Side-chain substitutions in a minibinder against a Christensenella WYL domain-containing protein

The target was a WYL domain-containing protein from Christensenella, with the sequence: MDIIDRTLAFAKREDRPVIVVYQGKKGISQRRVYVRGIAGDKITVYCTQKKAIRVFDRAGVLSAMLADE

The starting minibinder had the sequence: SKEERELKARAKEKAKEVMRSRGFTVSKVEAELRPGKDGDIMVVSVRASDSNGKEFLYLVLFRIKDGRLKFLAALQLQRLN

Modelled complex:
Amino acid sequence: MDIIDRTLAFAKREDRPVIVVYQGKKGISQRRVYVRGIAGDKITVYCTQKKAIRVFDRAGVLSAMLADE
Amino acid sequence: SKEERELKARAKEKAKEVMRSRGFTVSKVEAELRPGKDGDIMVVSVRASDSNGKEFLYLVLFRIKDGRLKFLAALQLQRLN
């Protein structure tokens, strides 16, 4: 299990925010999220900046790092 | 692999150049090759200090194409001190 997977799982379990660098269709973004679900190749997050639920492809998560609350 | 190690070394040097051109002093770099949606991405984490002694963690990203590194972004992730 790589460090990104461990970080996302920990953040979900502990309800801790994460700074995620994500490669999507529109390019690369940096978002502050709470991890709501991890299921196969999909990560469900709540994006605090957009105040919206988003589904990320795990393959697009280039970095995940615990954030300050 | 030897090819991956060489590519990582080149990426670390390019990432240091990117950060130095922006006025930072670089203290540590680490590179990791990750699969991305549109091909492999080289992810270089950089610990860099500005002229005021503020230290930051940056992520410098490159796309790999034909053995070449194409700059994508330099993102400030965190203030460290």
């Amino acid at each position: 299990m790589d460090i990104i997977d461990r970080t996302l799982a920990f953040a979900k379990r502990e309800d801790r925010p994460v700074i995620v660098v994500y490669q999507g269709k529109k390019g690369i973004s940096q978002r502050r999220v709470y991890v709501r679900g991890i299921a196969g190749d999909k990560i469900t997050v709540y994006c605090t900046q957009k105040k919206a639920i988003r589904v990320f492809d795990r393959a697009g998560v280039l970095s995940a790092m615990l954030a300050d609350e | 692999s030897k090819e991956e190690r060489e590519l990582k070394a080149r990426a670390k040097e390019k990432a240091k150049e990117v950060m130095r051109s922006r006025g930072f002093t670089v203290s540590k770099v680490e590179a990791e090759l990750r699969p991305g949606k549109d091909g492999d991405i080289m992810v270089v984490s950089v610990r860099a200090s500005d002229s005021n002694g503020k230290e930051f963690l940056y992520l410098v990203l490159f796309r790999i194409k034909d053995g070449r590194l194409k700059f994508l972004a330099a993102l400030q992730l965190q203030r460290l001190n």

All structures and outcomes described here were computed, and none was confirmed by experiment.

The first design combined V43T, L59V, L75F and Q78E. In the starting binder, Leu59 and Leu75 lay against target Val21, Gln78 rested on target Met65, and Val43 grazed target Leu62. The variant showed greatly reduced predicted binding, and the starting design remained the running best. No reliable pose emerged. Shortening Leu59 or placing a charge beside Met65 may have disrupted nonpolar packing, but the four effects could not be separated.

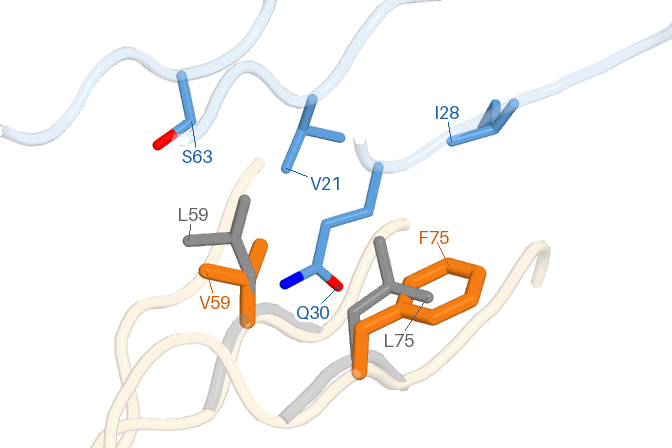
L75F and L59V are overlaid on the earlier pose near target Val21, Ile28, Gln30 and Ser63, with old side chains gray, new ones orange and target residues blue. Only one of the repeated predictions is pictured each time, with dashes for its possible hydrogen bonds; the text goes by what most predictions agree on, which may be fewer bonds.

L59K and L77F replaced two binder leucines on neighboring strands, which touched target Val21 and Met65, respectively. The pair rendered the binder less potent in the prediction and was dropped. The complex could not be placed with confidence, although a charged lysine would plausibly be a poor partner for the hydrocarbon side chain of Val21.

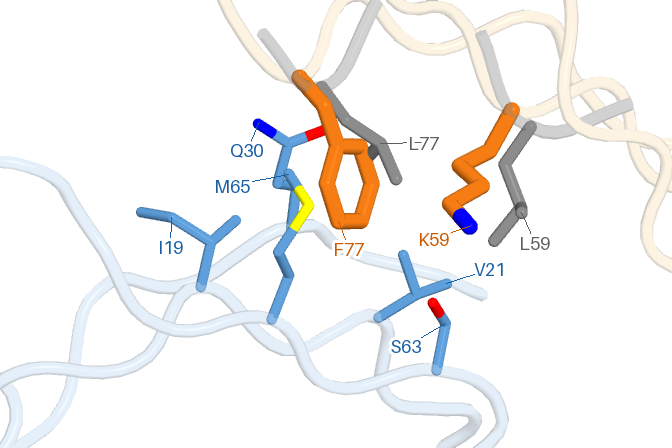
L77F and L59K are shown with target Ile19, Val21, Ser63 and Met65.

L59N and L77N altered the same two contacts with target Val21 and Met65. As modeled, they appeared to impair binding severely, and both leucines stayed. The pose was again uncertain. Asparagine is close to leucine in size but polar, suggesting that at least one site needed nonpolar character.

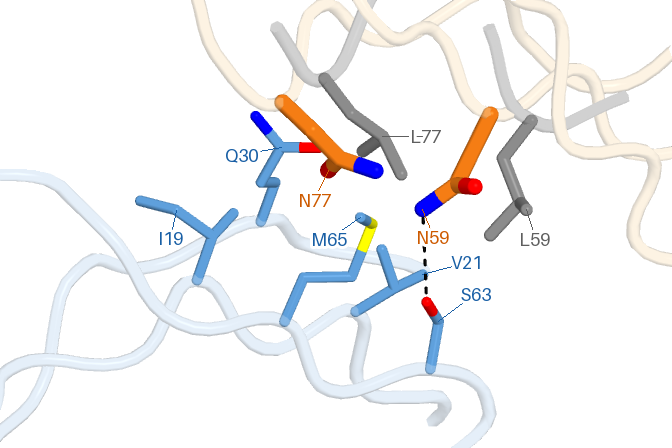
L77N and L59N are shown with target Ile19, Val21, Ser63 and Met65.

L75F and Q78M changed the binder's fourth strand, where Leu75 met target Val21 and Gln78 met target Met65. Predicted binding moved upward, and this design became the running best. Phe75 reached target Val21, Ile28, Ser29 and Gln30, while Met78 kept the Met65 contact. Binder Lys37 also gained a hydrogen bond to the backbone of target Gln23. The broad ring and the less polar methionine may both have improved packing, which would imply that the first design, also carrying L75F, suffered from its other substitutions.

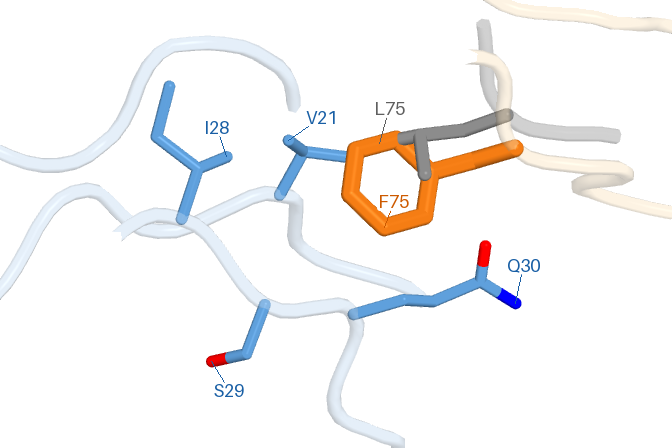
L75F is shown with target Val21, Ile28, Ser29 and Gln30.

E6R and G36Q came next. Binder Glu6, in the first helix, had no persistent target contact, and Gly36, in a loop, only brushed target Gln23. Following these substitutions, the complex was predicted to be much more stable, and both were carried forward. Gln36 hydrogen-bonded to the backbone of target Ala59 and lay against target Leu62, whereas Arg6 stayed clear of the interface. Binder Lys37 lost its backbone-mediated hydrogen bonds with target Gln23 and its salt bridge with target Asp57. The glutamine may have given the loop a better anchor, though an indirect contribution from Arg6 could not be excluded.

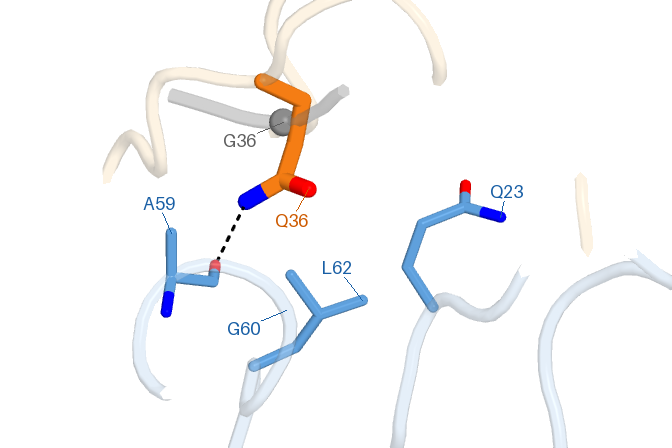
G36Q is shown with target Gln23, Ala59, Gly60 and Leu62.

E32H and S45D altered positions on the binder's first and second strands, neither in regular contact with the target. The variant showed improved predicted binding and took over as the running best. His32 made no lasting contact and Asp45 only skimmed target Met65, so the contacts left the gain unexplained.

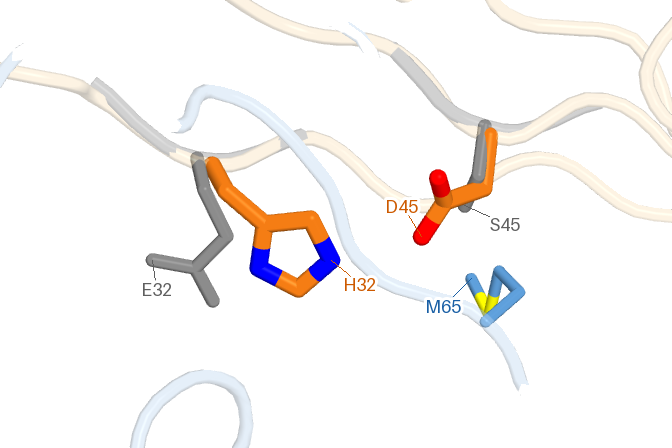
S45D and E32H are shown with target Met65.

R34K, Q36M, V43M and F75D were then combined. Binder Arg34 and Gln36 hydrogen-bonded to the backbone at target Leu62 and Ala59, respectively, and both pressed on Leu62, which Val43 grazed. Binder Phe75 covered target Val21 and Ile28 through Gln30. The set rendered the binder far less potent in the model and was discarded. There was no dependable pose, but a carboxylate beside Val21 and Ile28 was a likely liability, and methionine could not reproduce the glutamine's hydrogen bond.

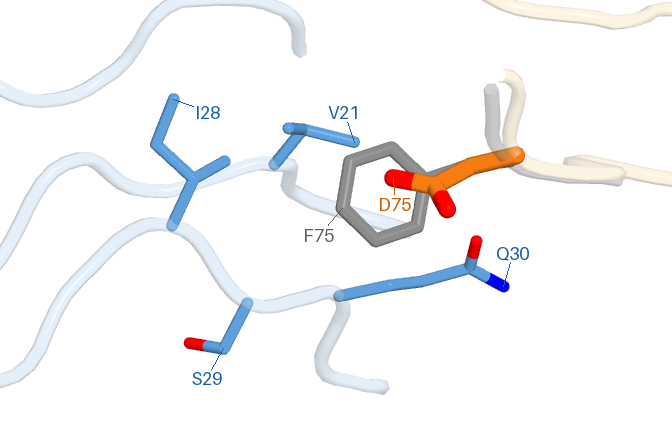
F75D is overlaid on the earlier pose with target Val21, Ile28, Ser29 and Gln30.

S27T, K28R, F56L and Q76P involved just one interface residue, binder Gln76, whose backbone hydrogen-bonded to target Gln30. They appeared to impair modeled binding greatly and were not kept. Pro76 retained the bond and the other three positions remained off the interface, so the contacts offered no explanation. Proline may have distorted the strand, or losing Phe56 may have loosened the binder's fold.

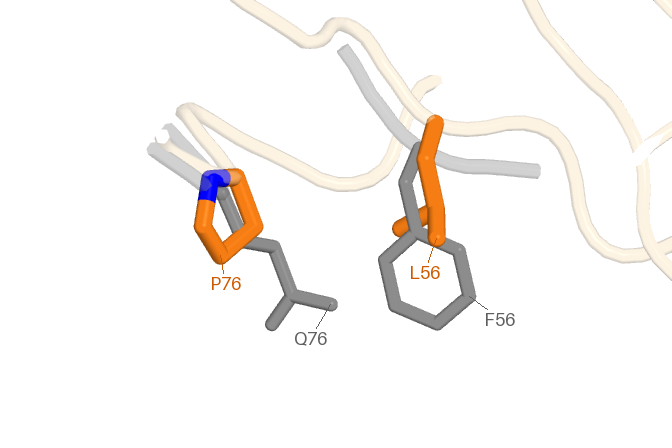
Q76P and F56L are shown, with no target residue near enough to be drawn.

I41A and L77R replaced binder Ile41, which rested on target Leu62 from the second strand, and Leu77, which by now lay against target Ile19. Predicted binding moved sharply downward, leaving the running best in place. No trustworthy pose was obtained. Alanine may have left a gap at Leu62, and arginine would have brought charge to a nonpolar site.

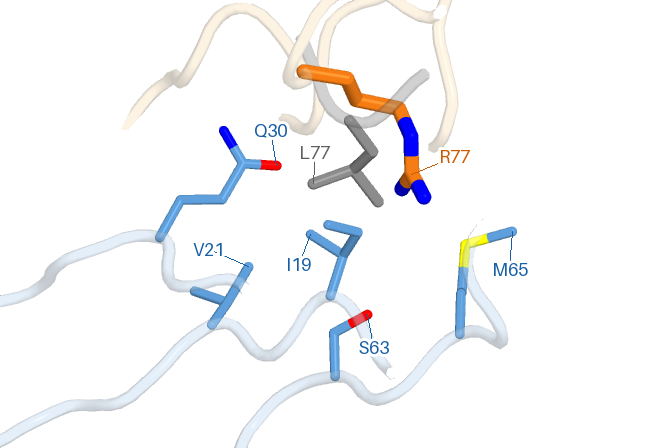
L77R is shown with target Ile19, Val21, Ser63 and Met65.

Q36M and L59H changed binder Gln36, the partner of target Ala59 and Leu62, and Leu59, which touched target Val21 and Ser63. The resulting complex was predicted to be much less stable, and neither substitution was retained. Met36 still met Leu62 but lacked the bond to Ala59, while His59 hydrogen-bonded to Ser63 and left Val21. Binder Arg34 lost its hold on Leu62 and binder Leu61 parted from target Ile28, although binder Leu77 gained target Met65. The new polar contact apparently did not make up for these losses.

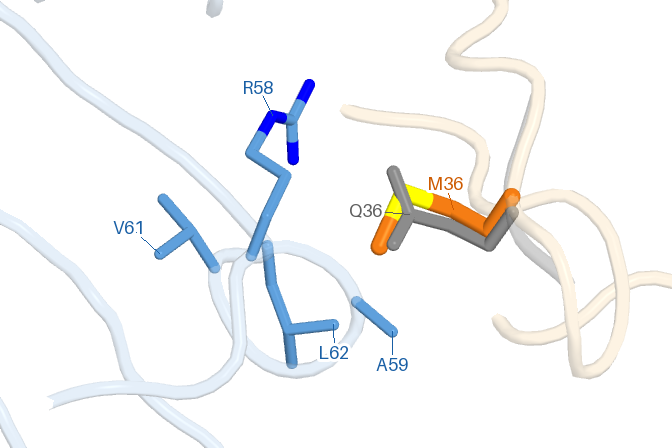
Q36M is shown with target Arg58, Ala59, Val61 and Leu62, the old binder being overlaid on the new pose.

V43I and L77F enlarged binder Val43, at the margin of target Leu62, and Leu77, beside target Ile19. The variant showed much weaker predicted binding and was set aside. Ile43 settled against Leu62, and Phe77 spread across target Ile19, Val21 and Ser63 through Met65, while binder Leu59 lost Ser63. The additional bulk may have crowded a well-fitted surface, so that more contacts did not mean a better interface.

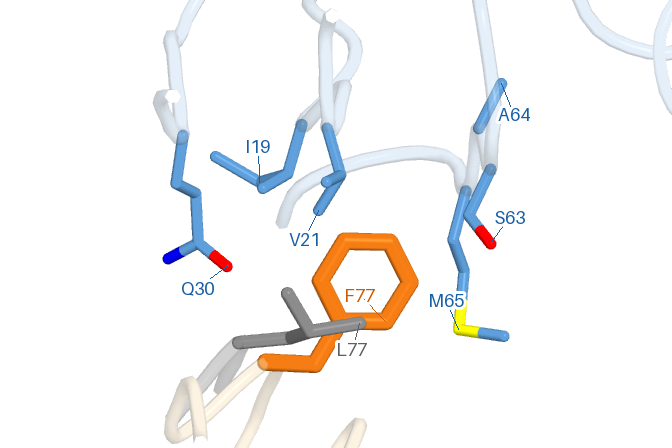
L77F is shown with target Ile19, Val21, Ser63, Ala64 and Met65.

R34N, I41L, L57M and R63Q followed. Binder Arg34 and Ile41 both contacted target Leu62, the arginine also bonding to its backbone. Binder Leu57 lay on target Met65, and Arg63 brushed target Gln23. These substitutions rendered the binder far less potent by prediction and were abandoned. Asn34 made only glancing contact with target Ala59, Val61 and Leu62, and Gln63 made none consistently. Leu41 and Met57 kept their partners, and binder Leu77 picked up Met65. The most evident loss was the hydrogen bond at position 34, for which asparagine was probably too short.

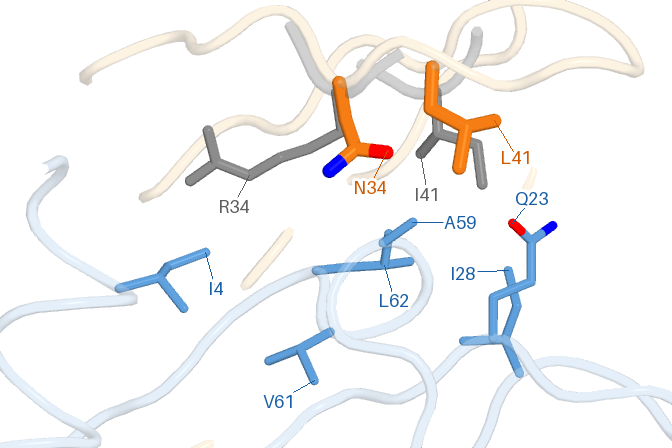
I41L and R34N are shown with target Ile4, Gln23, Ile28, Ala59, Val61 and Leu62.

L57R and L59K affected the binder's third strand, where Leu57 met target Met65 and Leu59 met target Val21 and Ser63. In the model they appeared to impair binding heavily, and the running best stood. The pose was unresolved, but two positive charges would be expected to sit poorly against this largely nonpolar surface.

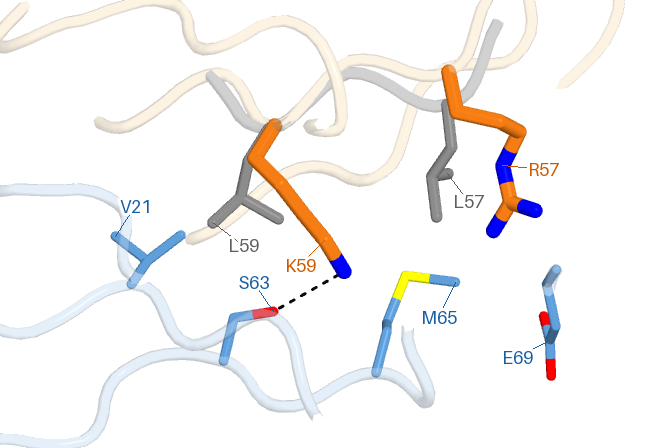
L59K and L57R are shown with target Val21, Ser63, Met65 and Glu69.

V43A, R68E, A74V and Q76N were introduced together. Binder Val43 grazed target Leu62, the backbone of Gln76 bonded to target Gln30, and Arg68 and Ala74 had no sustained contact. Predicted binding moved upward, and all four entered the running best. The substituted positions kept the same contacts, as expected at 76 for a bond made by the main chain, and binder Leu72 regained an earlier contact with target Ile28. A smaller residue at 43 may have let the surfaces settle together, but the contacts did not identify the cause.

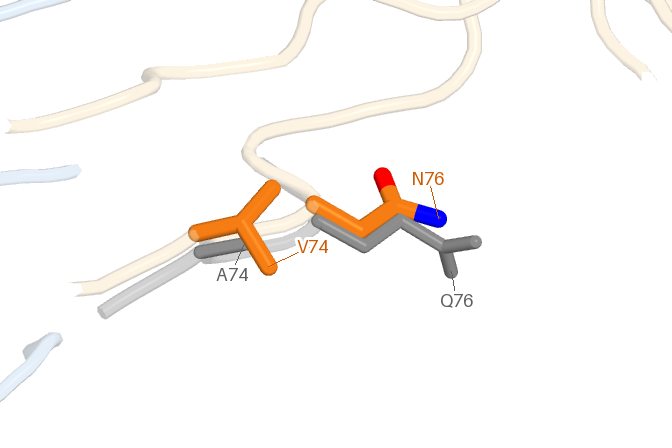
Q76N and A74V are shown, with no target residue within drawing range.

Q36H and D45V replaced binder Gln36, bonded to the backbone of target Ala59, and Asp45, which skimmed target Ser63 and Met65. Following these substitutions, the modeled complex was less stable, and they were not adopted. His36 lay against target Gln23 without the Ala59 bond, and Val45 rested on Met65. The lost loop anchor may have outweighed the added nonpolar contact.

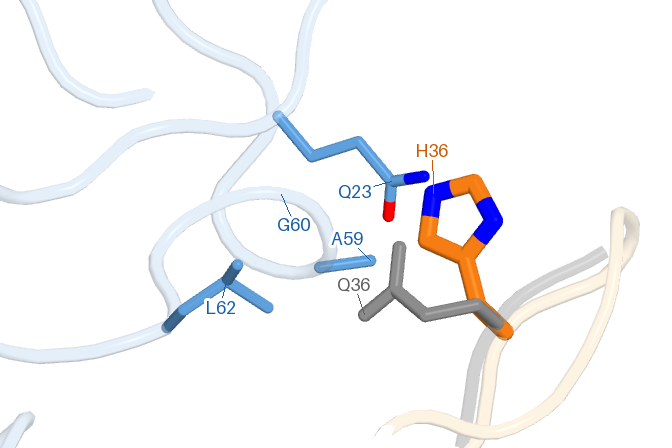
Q36H is shown with target Gln23, Ala59, Gly60 and Leu62.

A43L and L61M changed binder Ala43, at the edge of target Leu62, and Leu61, which touched target Ile28 and Leu62. The variant showed greatly reduced predicted binding and was discarded. Leu43 and binder Gln36 both came against Leu62, while Met61 exchanged that residue for target Val21 and kept Ile28. Binder Leu59 lost target Ser63, as it had in the design containing V43I, which again suggested crowding from a larger residue at 43.

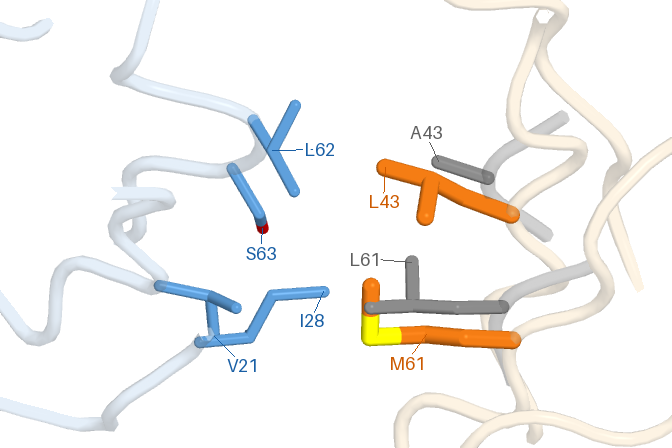
L61M and A43L are shown with target Val21, Ile28, Leu62 and Ser63.

I41M and L59K altered the contacts of binder Ile41 with target Leu62 and of Leu59 with target Val21 and Ser63. They rendered the binder much less potent in the prediction, and the running best was unchanged. Met41 extended to target Gln23 and Ile28 as well as Leu62. Lys59 lay along Ser63 and hydrogen-bonded to it but left Val21, and binder Leu77 lost target Ile19. As with histidine at 59, a polar bond seemed a poor trade for nonpolar packing.

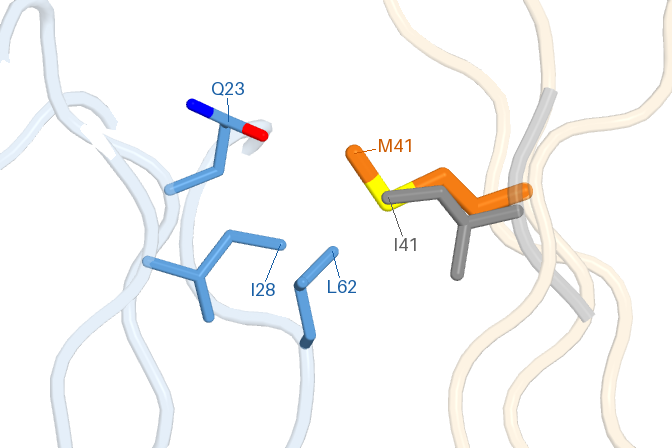
I41M is shown with target Gln23, Ile28 and Leu62.

Q36K and F75L replaced binder Gln36, bonded to target Ala59, and Phe75, which covered target Val21, Ile28 and Gln30. As modeled, they appeared to impair binding and were not kept. Lys36 preserved the bond to the Ala59 backbone, whereas Leu75 reached only Val21. The smaller footprint at 75 was the likelier cause, although the added charge at 36 may have contributed.

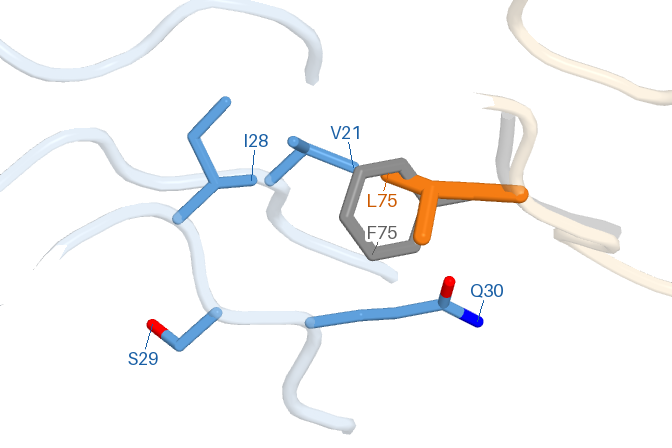
F75L is shown with target Val21, Ile28, Ser29 and Gln30.

The best design overall carried E6R, E32H, G36Q, V43A, S45D, R68E, A74V, L75F, Q76N and Q78M. Its predicted binding far exceeded that of the starting design, and its interface was modeled with confidence.

Its sequence was: SKEERRLKARAKEKAKEVMRSRGFTVSKVEAHLRPQKDGDIMAVDVRASDSNGKEFLYLVLFRIKDGELKFLAVFNLMRLN

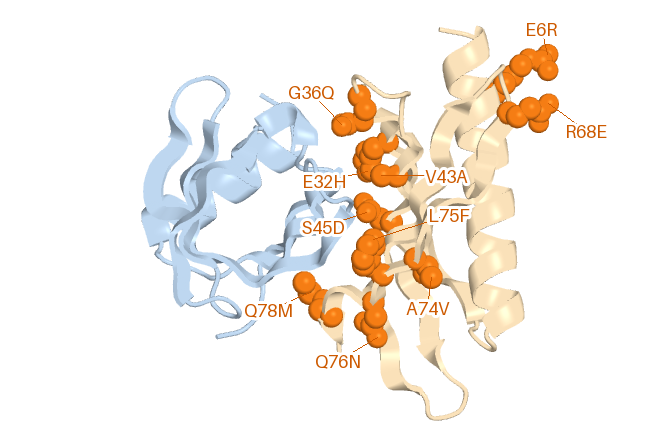
The final complex is shown with the target pale blue, the binder pale orange and the side chains that differ from the start as orange spheres.

Because substitutions were always made in groups, the preferences at individual positions remained inferences. The predictions favored a close-fitting nonpolar face against the target's strands. On the binder, this meant leucine at 57, 59 and 77 facing target Met65, Val21 and Ile19, respectively, with Met78 also meeting Ile19 and Met65. Binder Ile41 and Leu61 covered target Leu62, Leu61 and Leu72 met target Ile28, and an aromatic ring at 75 spanned target Val21, Ile28 and Gln30. The favored polar contacts ran from binder Arg34 and Gln36 to the target backbone at Leu62 and Ala59, and from the backbone of binder position 76 to target Gln30.

The predictions argued against charged or polar residues at binder positions 57, 59, 75 and 77, extra bulk at 43 or 77, and replacements at 34 or 36 that gave up their hydrogen bonds. Every design that replaced Leu59 was predicted to bind more weakly, even when the new side chain formed a hydrogen bond of its own.